# Designing a minibinder against a putative transposase from Bacillota

Target sequence: MCQALDIPRSTYYESLTKTESNRDRENREYTDKIRHIHEESKKRYGAPKIHKALEKQGYSISLKRVQRLMRKAGIKSITVKKFRPTASK

Starting binder sequence: DDDDDDDDDEHDFLAQTVEELLEMVEEEGLGDDQREYYEELKEAFEEPAGEPSPEAIEALKRLIEALEKLLS

Folding the sequences together gives this model.
Amino acid sequence: MCQALDIPRSTYYESLTKTESNRDRENREYTDKIRHIHEESKKRYGAPKIHKALEKQGYSISLKRVQRLMRKAGIKSITVKKFRPTASK
Amino acid sequence: DDDDDDDDDEHDFLAQTVEELLEMVEEEGLGDDQREYYEELKEAFEEPAGEPSPEAIEALKRLIEALEKLLS
């Protein structure tokens, strides 16, 4: 009583594990660049300065996308004056 | 890693973005209106004990867009 199912399981799992599209790879590459610039600034640059640095390097990416990538990756600047003006204690 | 320090970083991210943009715009001799508006937003939403309101977040996002246009 072995009948073929509608969807092979290996194909289904591979589809889930192959969610990396050109956009996902591009996001990861930008996130790596953002993290690098952020660390070069001693974690002081926020999204606008990182965005400007990327534009100087010839990359065309919106500030909104830079913000989103930083937030998703947990890349935070330490120059927020309102809550922790001094670095982590 | 307390409840007060959950994933409520969106407001802080947006506020820091605004402050950096204001600095960059002010180097161009612009941004007086946007600085004044930002100072009003801070007074309206200065209580960190509560959660940031969706209105504050939207206002910061709009302010970011306005500042970006000044720089472009």

All structures and changes in binding described here are computed predictions, not measurements.

## Helix 1 and its surroundings

Q: Trial 1 makes L14I+L21V in the binder's first helix. What happens?

A: Predicted binding is greatly reduced from the starting design, which remains the template, the best design so far. Binder L21 rests against target P48 and L63, while L14 only grazes target Q67. The variant has no reliable docked structure. Both replacements are beta-branched, which may strain the helix.

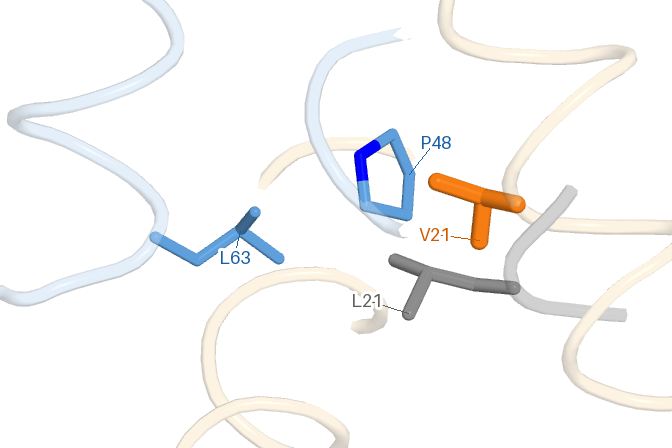
L21V beside target P48 and L63, with the old side chain gray, the new one orange and target residues blue. The close-ups each come from a single predicted structure, whose polar contacts are dashed; the discussion ignores those that don't recur across predictions.

Q: What does F13A+E20W, also in helix 1, do in trial 2?

A: It sharply reduces predicted binding. Binder F13 lies against target M70, R71, I75 and K76, and E20 hydrogen-bonds to the backbone of target G46 and K49. Alanine gives up the aromatic surface and tryptophan cannot replace a carboxylate. Either could explain why the docking becomes uncertain.

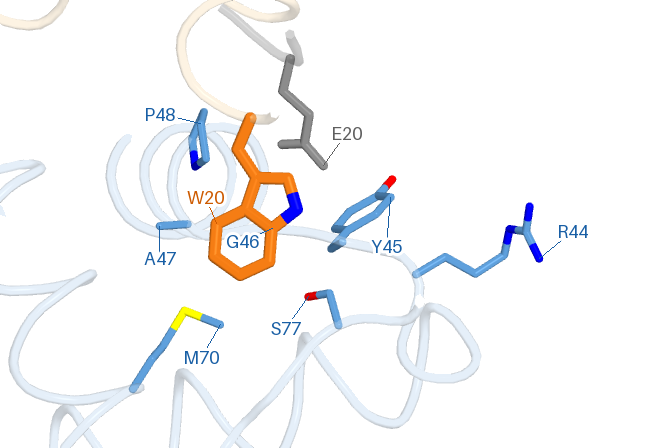
E20W among target residues including G46, A47 and P48.

Q: How does E10R+L21Y+M24F+E46K fare in trial 3?

A: Predicted binding is much reduced, with no dependable placement. Binder E10 forms a salt bridge with target R71, which arginine would tend to repel. L21 and M24 both meet target P48, where aromatic rings may be too bulky. Binder E46, in helix 2, has no stable contact to lose.

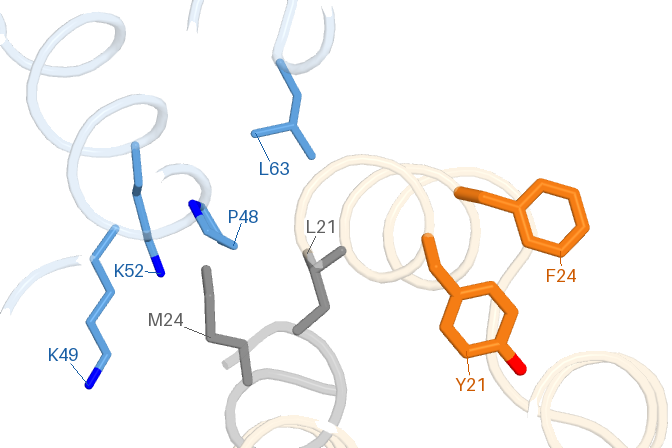
M24F and L21Y, overlaid on the template's pose, with target P48, K49, K52 and L63.

Q: Trial 4 tests Q16R+L21V+E46H+E68L. What is the result?

A: A large reduction in predicted binding follows, and the complex is poorly defined. Binder Q16 lies against target S77 and V80, while L21 and helix 3's E68 meet target L63. The added positive charge may suit this basic target poorly. L21V recurs, but is again not isolated.

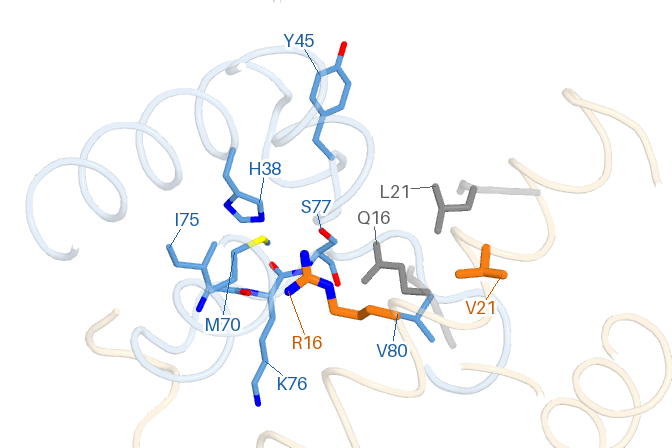
Q16R and L21V, overlaid on the template's pose, with target residues including K76, S77 and V80.

Q: What about E19D+E23D+K42S+E68R in trial 5?

A: Predicted binding is strongly reduced, and no trustworthy arrangement emerges. Binder E23 pairs with target K49, which the shorter aspartate may struggle to reach. E68R puts a positive charge near target L63 and K64. Binder E19 and K42 have no lasting contacts in this template.

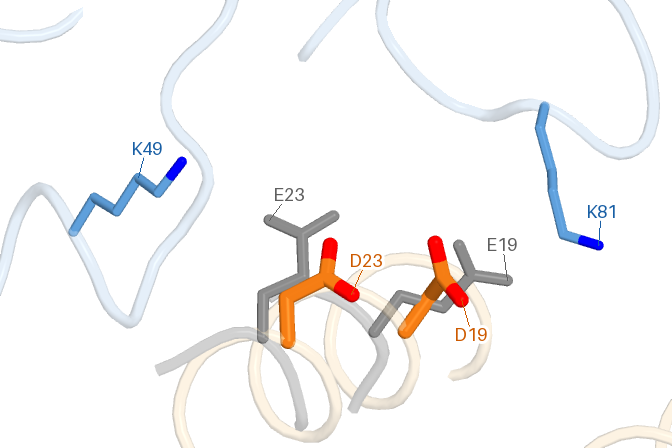
E19D and E23D, overlaid on the template's pose, with target K49 and K81.

## Helix 2

Q: Trial 6 makes K42P alone. How does the design respond?

A: Its predicted binding is heavily reduced. Binder K42 holds no persistent contact, so lost contacts do not explain the uncertain docking. Proline lacks a backbone NH and probably disrupts helix 2, disturbing the fold that presents the binding surface.

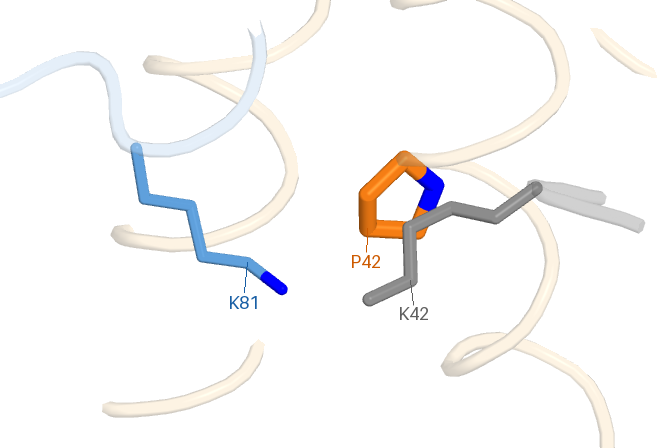
K42P, overlaid on the template's pose, with target K81.

## The middle of helix 1 and the neighboring helix 3

Q: What comes of D3E+Q16G+T17D+E68A in trial 7?

A: Predicted binding is far weaker, with no credible pose. Binder T17 touches target P48 and Q67 and hydrogen-bonds to Q67; aspartate's charge may be costly there. Q16G and E68A remove side chains that meet the target, and glycine also loosens helices. Binder D3 has no regular partner.

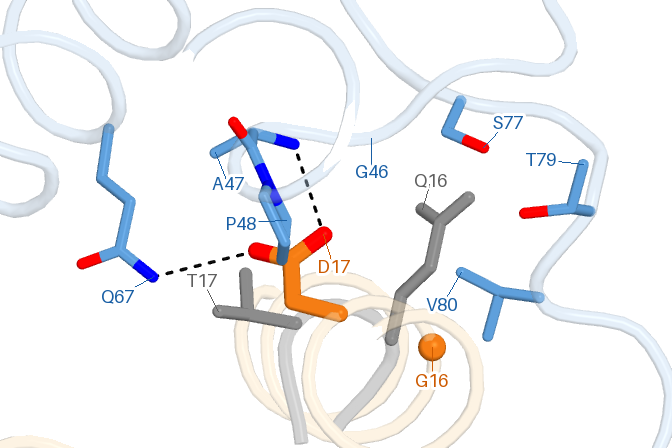
T17D and Q16G with target residues including P48, Q67, S77 and V80.

Q: And T17N by itself, in trial 8?

A: Predicted binding is improved, and this becomes the template. Binder N17 keeps the contact with target P48 and the hydrogen bond to Q67, for which its neutral amide may be better shaped. Nearby, binder F13 trades target K76 for Q67, while Q16 and L21 stop nestling against target S77 and L63, respectively.

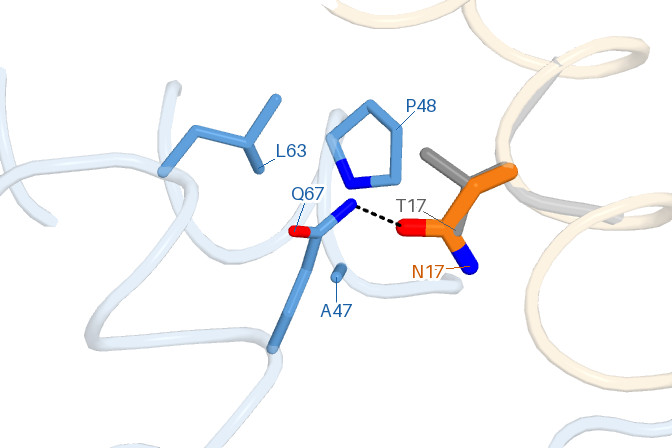
T17N with target A47, P48, L63 and Q67.

Q: Where does E19Q+E23R lead in trial 9?

A: It leads to greatly reduced predicted binding and an unresolved complex. Binder E19 only brushes target T79 and K81, but E23 has its salt bridge to K49. Replacing that attraction with repulsion is a plausible cause, though E19Q also removes negative charge.

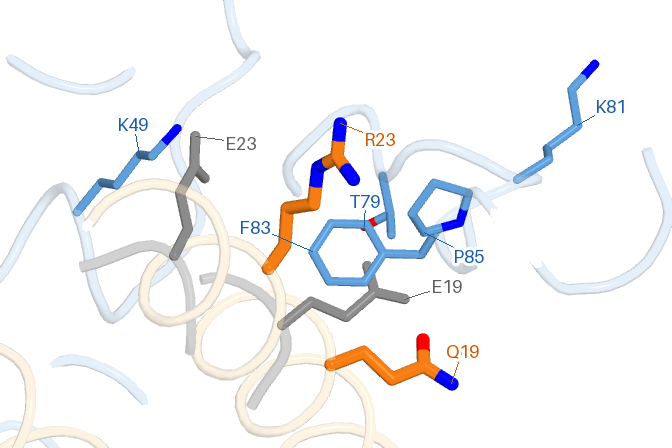
E23R and E19Q with target residues including K49, T79 and K81.

Q: Trial 10 makes I57V in helix 3. What is the effect?

A: Predicted binding is essentially unchanged, so the template stays. Neither side chain engages the target, and losing a methyl group seems tolerable. Elsewhere, binder E19 settles against target K81 while Q16 leaves target T79.

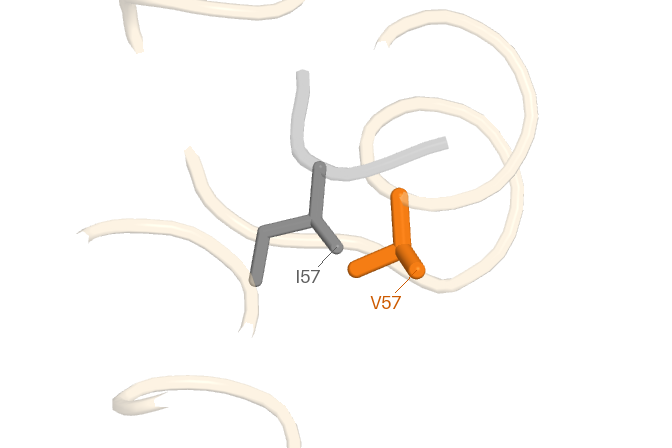
I57V, with no target residue close enough to draw.

Q: How does D9K+E10N+N17K+E20A turn out in trial 11?

A: Predicted binding is severely reduced, and the binder's position is unclear. The mutations remove the groups behind binder E10's salt bridge to target R71 and E20's backbone hydrogen bonds. They also put lysines where binder N17 bonds to target Q67 and D9 skims K76. Any of these could contribute.

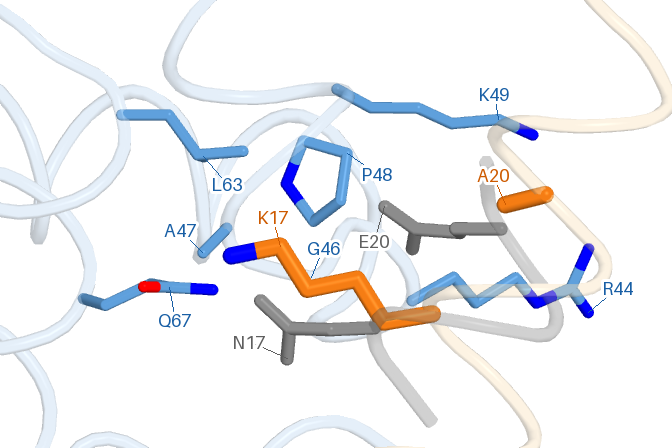
E20A and N17K, overlaid on the template's pose, with target residues including G46, P48, K49 and Q67.

Q: What does trial 12 show for D12R+Q16A+I64F+E68L?

A: Predicted binding is much reduced, without a convincing docked model. In this template, binder D12 pairs with target K82, and Q16 touches target T79 and hydrogen-bonds to the S77 backbone. Charge reversal and truncation would undo these interactions. Binder I64 and E68 both border target L63, where phenylalanine might crowd the site.

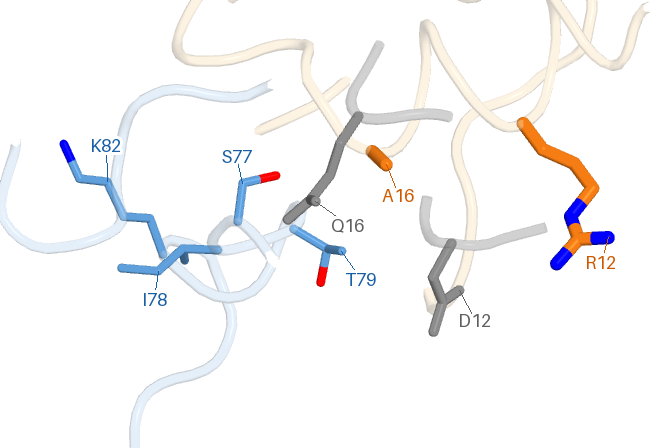
Q16A and D12R with target S77, I78, T79 and K82.

Q: Trial 13 tries M24Q+I64Y. What follows?

A: Again predicted binding is steeply reduced, and the docking is unreliable. Binder M24 lies across target P48, K49 and K52, whose hydrocarbon portions may suit methionine better than polar glutamine. Binder I64 only lightly touches target L63 and Q67, but tyrosine could disturb the helix packing.

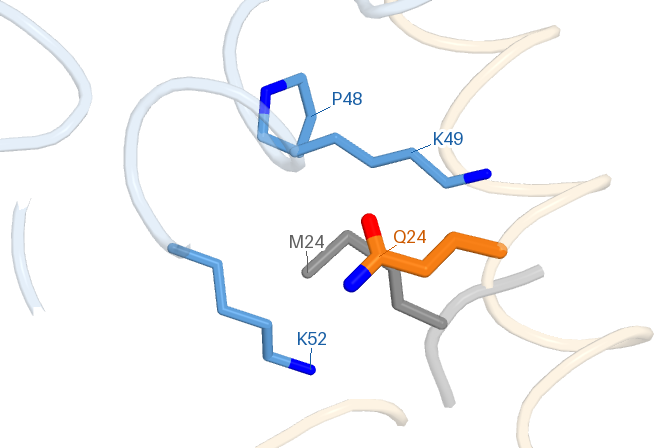
M24Q with target P48, K49 and K52.

Q: What happens with D12E+I64V in trial 14?

A: The pair improves predicted binding and is carried into the template. Binder position 12 switches its salt bridge from target K82 to R84, and E19 gains contact with target F83 and a salt bridge to R84. Binder V64 keeps the faint contacts with target L63 and Q67. Glutamate's longer reach may help engage this loop, but neither mutation is tested alone.

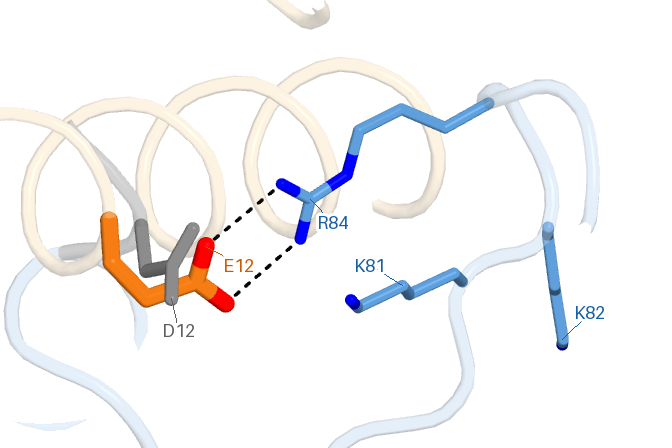
D12E with target K81, K82 and R84.

## The ends of the helices and the interface's edges

Q: What is the effect of D4E+G50R in trial 15?

A: Predicted binding stays about the same, and neither mutation is kept. Binder positions 4, in helix 1, and 50, in helix 2, have no sustained target contact before or after, which fits the lack of effect.

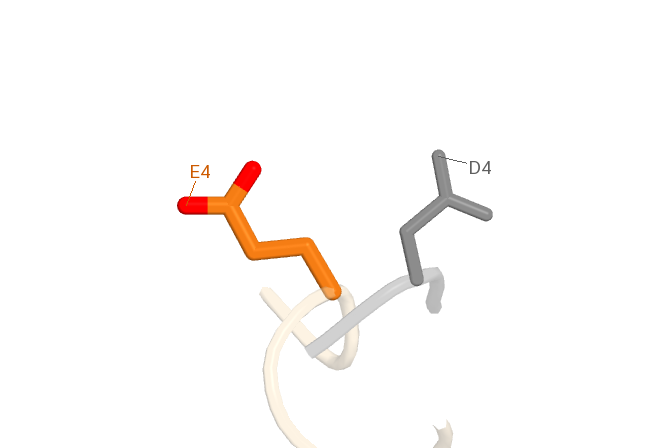
D4E, with no target residue near enough to draw.

Q: How does E10R+N17V+E28W+F45W do in trial 16?

A: It greatly reduces predicted binding and leaves the complex ill-defined. Binder E10R reverses the charge facing target R71, and V17 cannot make a side-chain hydrogen bond to target Q67. Tryptophans add bulk where binder E28 grazes target K52 and binder F45 rests on target F83 and R84. Their separate effects are unknown.

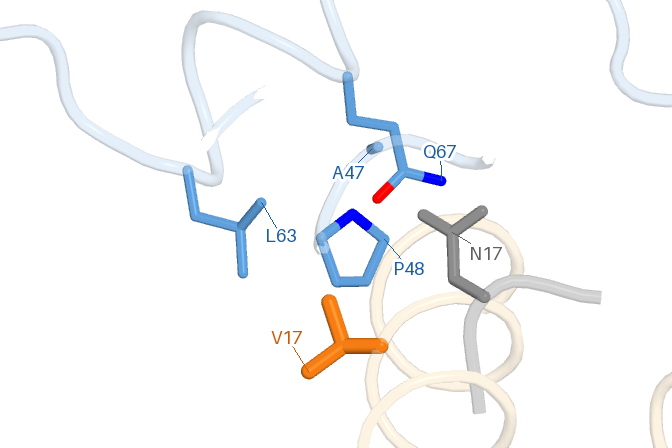
N17V with target A47, P48, L63 and Q67.

Q: Trial 17 makes D1G+D7M+G50R+E65D. What is the outcome?

A: Predicted binding is improved, and all four mutations are kept. Binder D65, in helix 3, preserves E65's salt bridge with target K64. Binder positions 1, 7 and 50 form no stable contacts before or after. The contacts do not explain the gain, and no single mutation can take the credit.

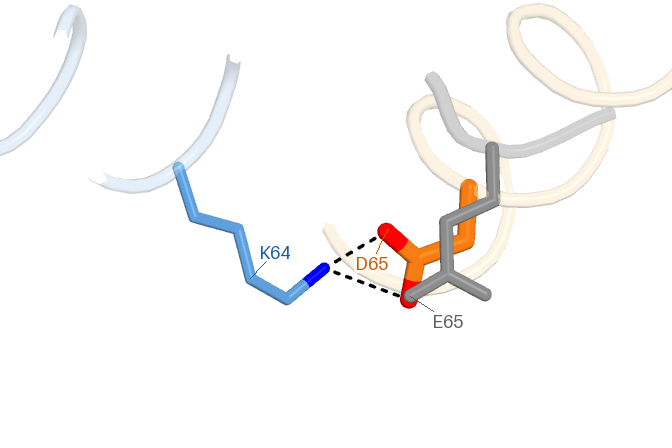
E65D with target K64.

## What the target wants from a binder

The best design carries D1G+D7M+D12E+T17N+G50R+I64V+E65D. Its predicted binding is greatly improved over the start, and its interface is modelled with confidence.

Final sequence: GDDDDDMDDEHEFLAQNVEELLEMVEEEGLGDDQREYYEELKEAFEEPAREPSPEAIEALKRLVDALEKLLS

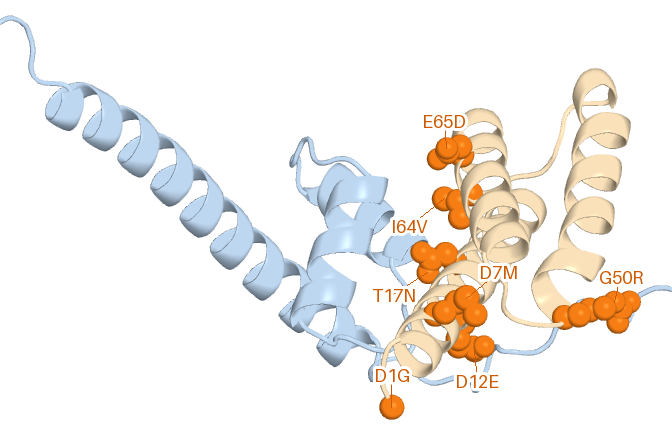
The final complex, with the target pale blue, the binder pale orange and side chains that differ from the start as orange spheres.

The predictions favor an interface carried mainly by helix 1, with acidic side chains facing the target's basic ones. Binder E10 pairs with target R71, E19 with R84, E23 with K49 and helix 3's D65 with K64. Binder E20 hydrogen-bonds to the target backbone at G46 and K49. At binder position 17, neutral asparagine facing target Q67 is the only improvement isolated to one mutation.

Nonpolar side chains fill in between: binder F13 against target Q67, M70 and R71, L21 and M24 around target P48, and F45 against target R84. Binder Q16 and E68 rest on target T79 and L63, respectively. E12 and V64 help as a pair, although E12's salt bridge is not among the final contacts.

The predictions disfavor proline within helix 2. They also argue against reversing interface charges, truncating F13, Q16 or E20, and placing aromatic rings at binder positions 21, 24 or 64, though these warnings all come from combined mutations.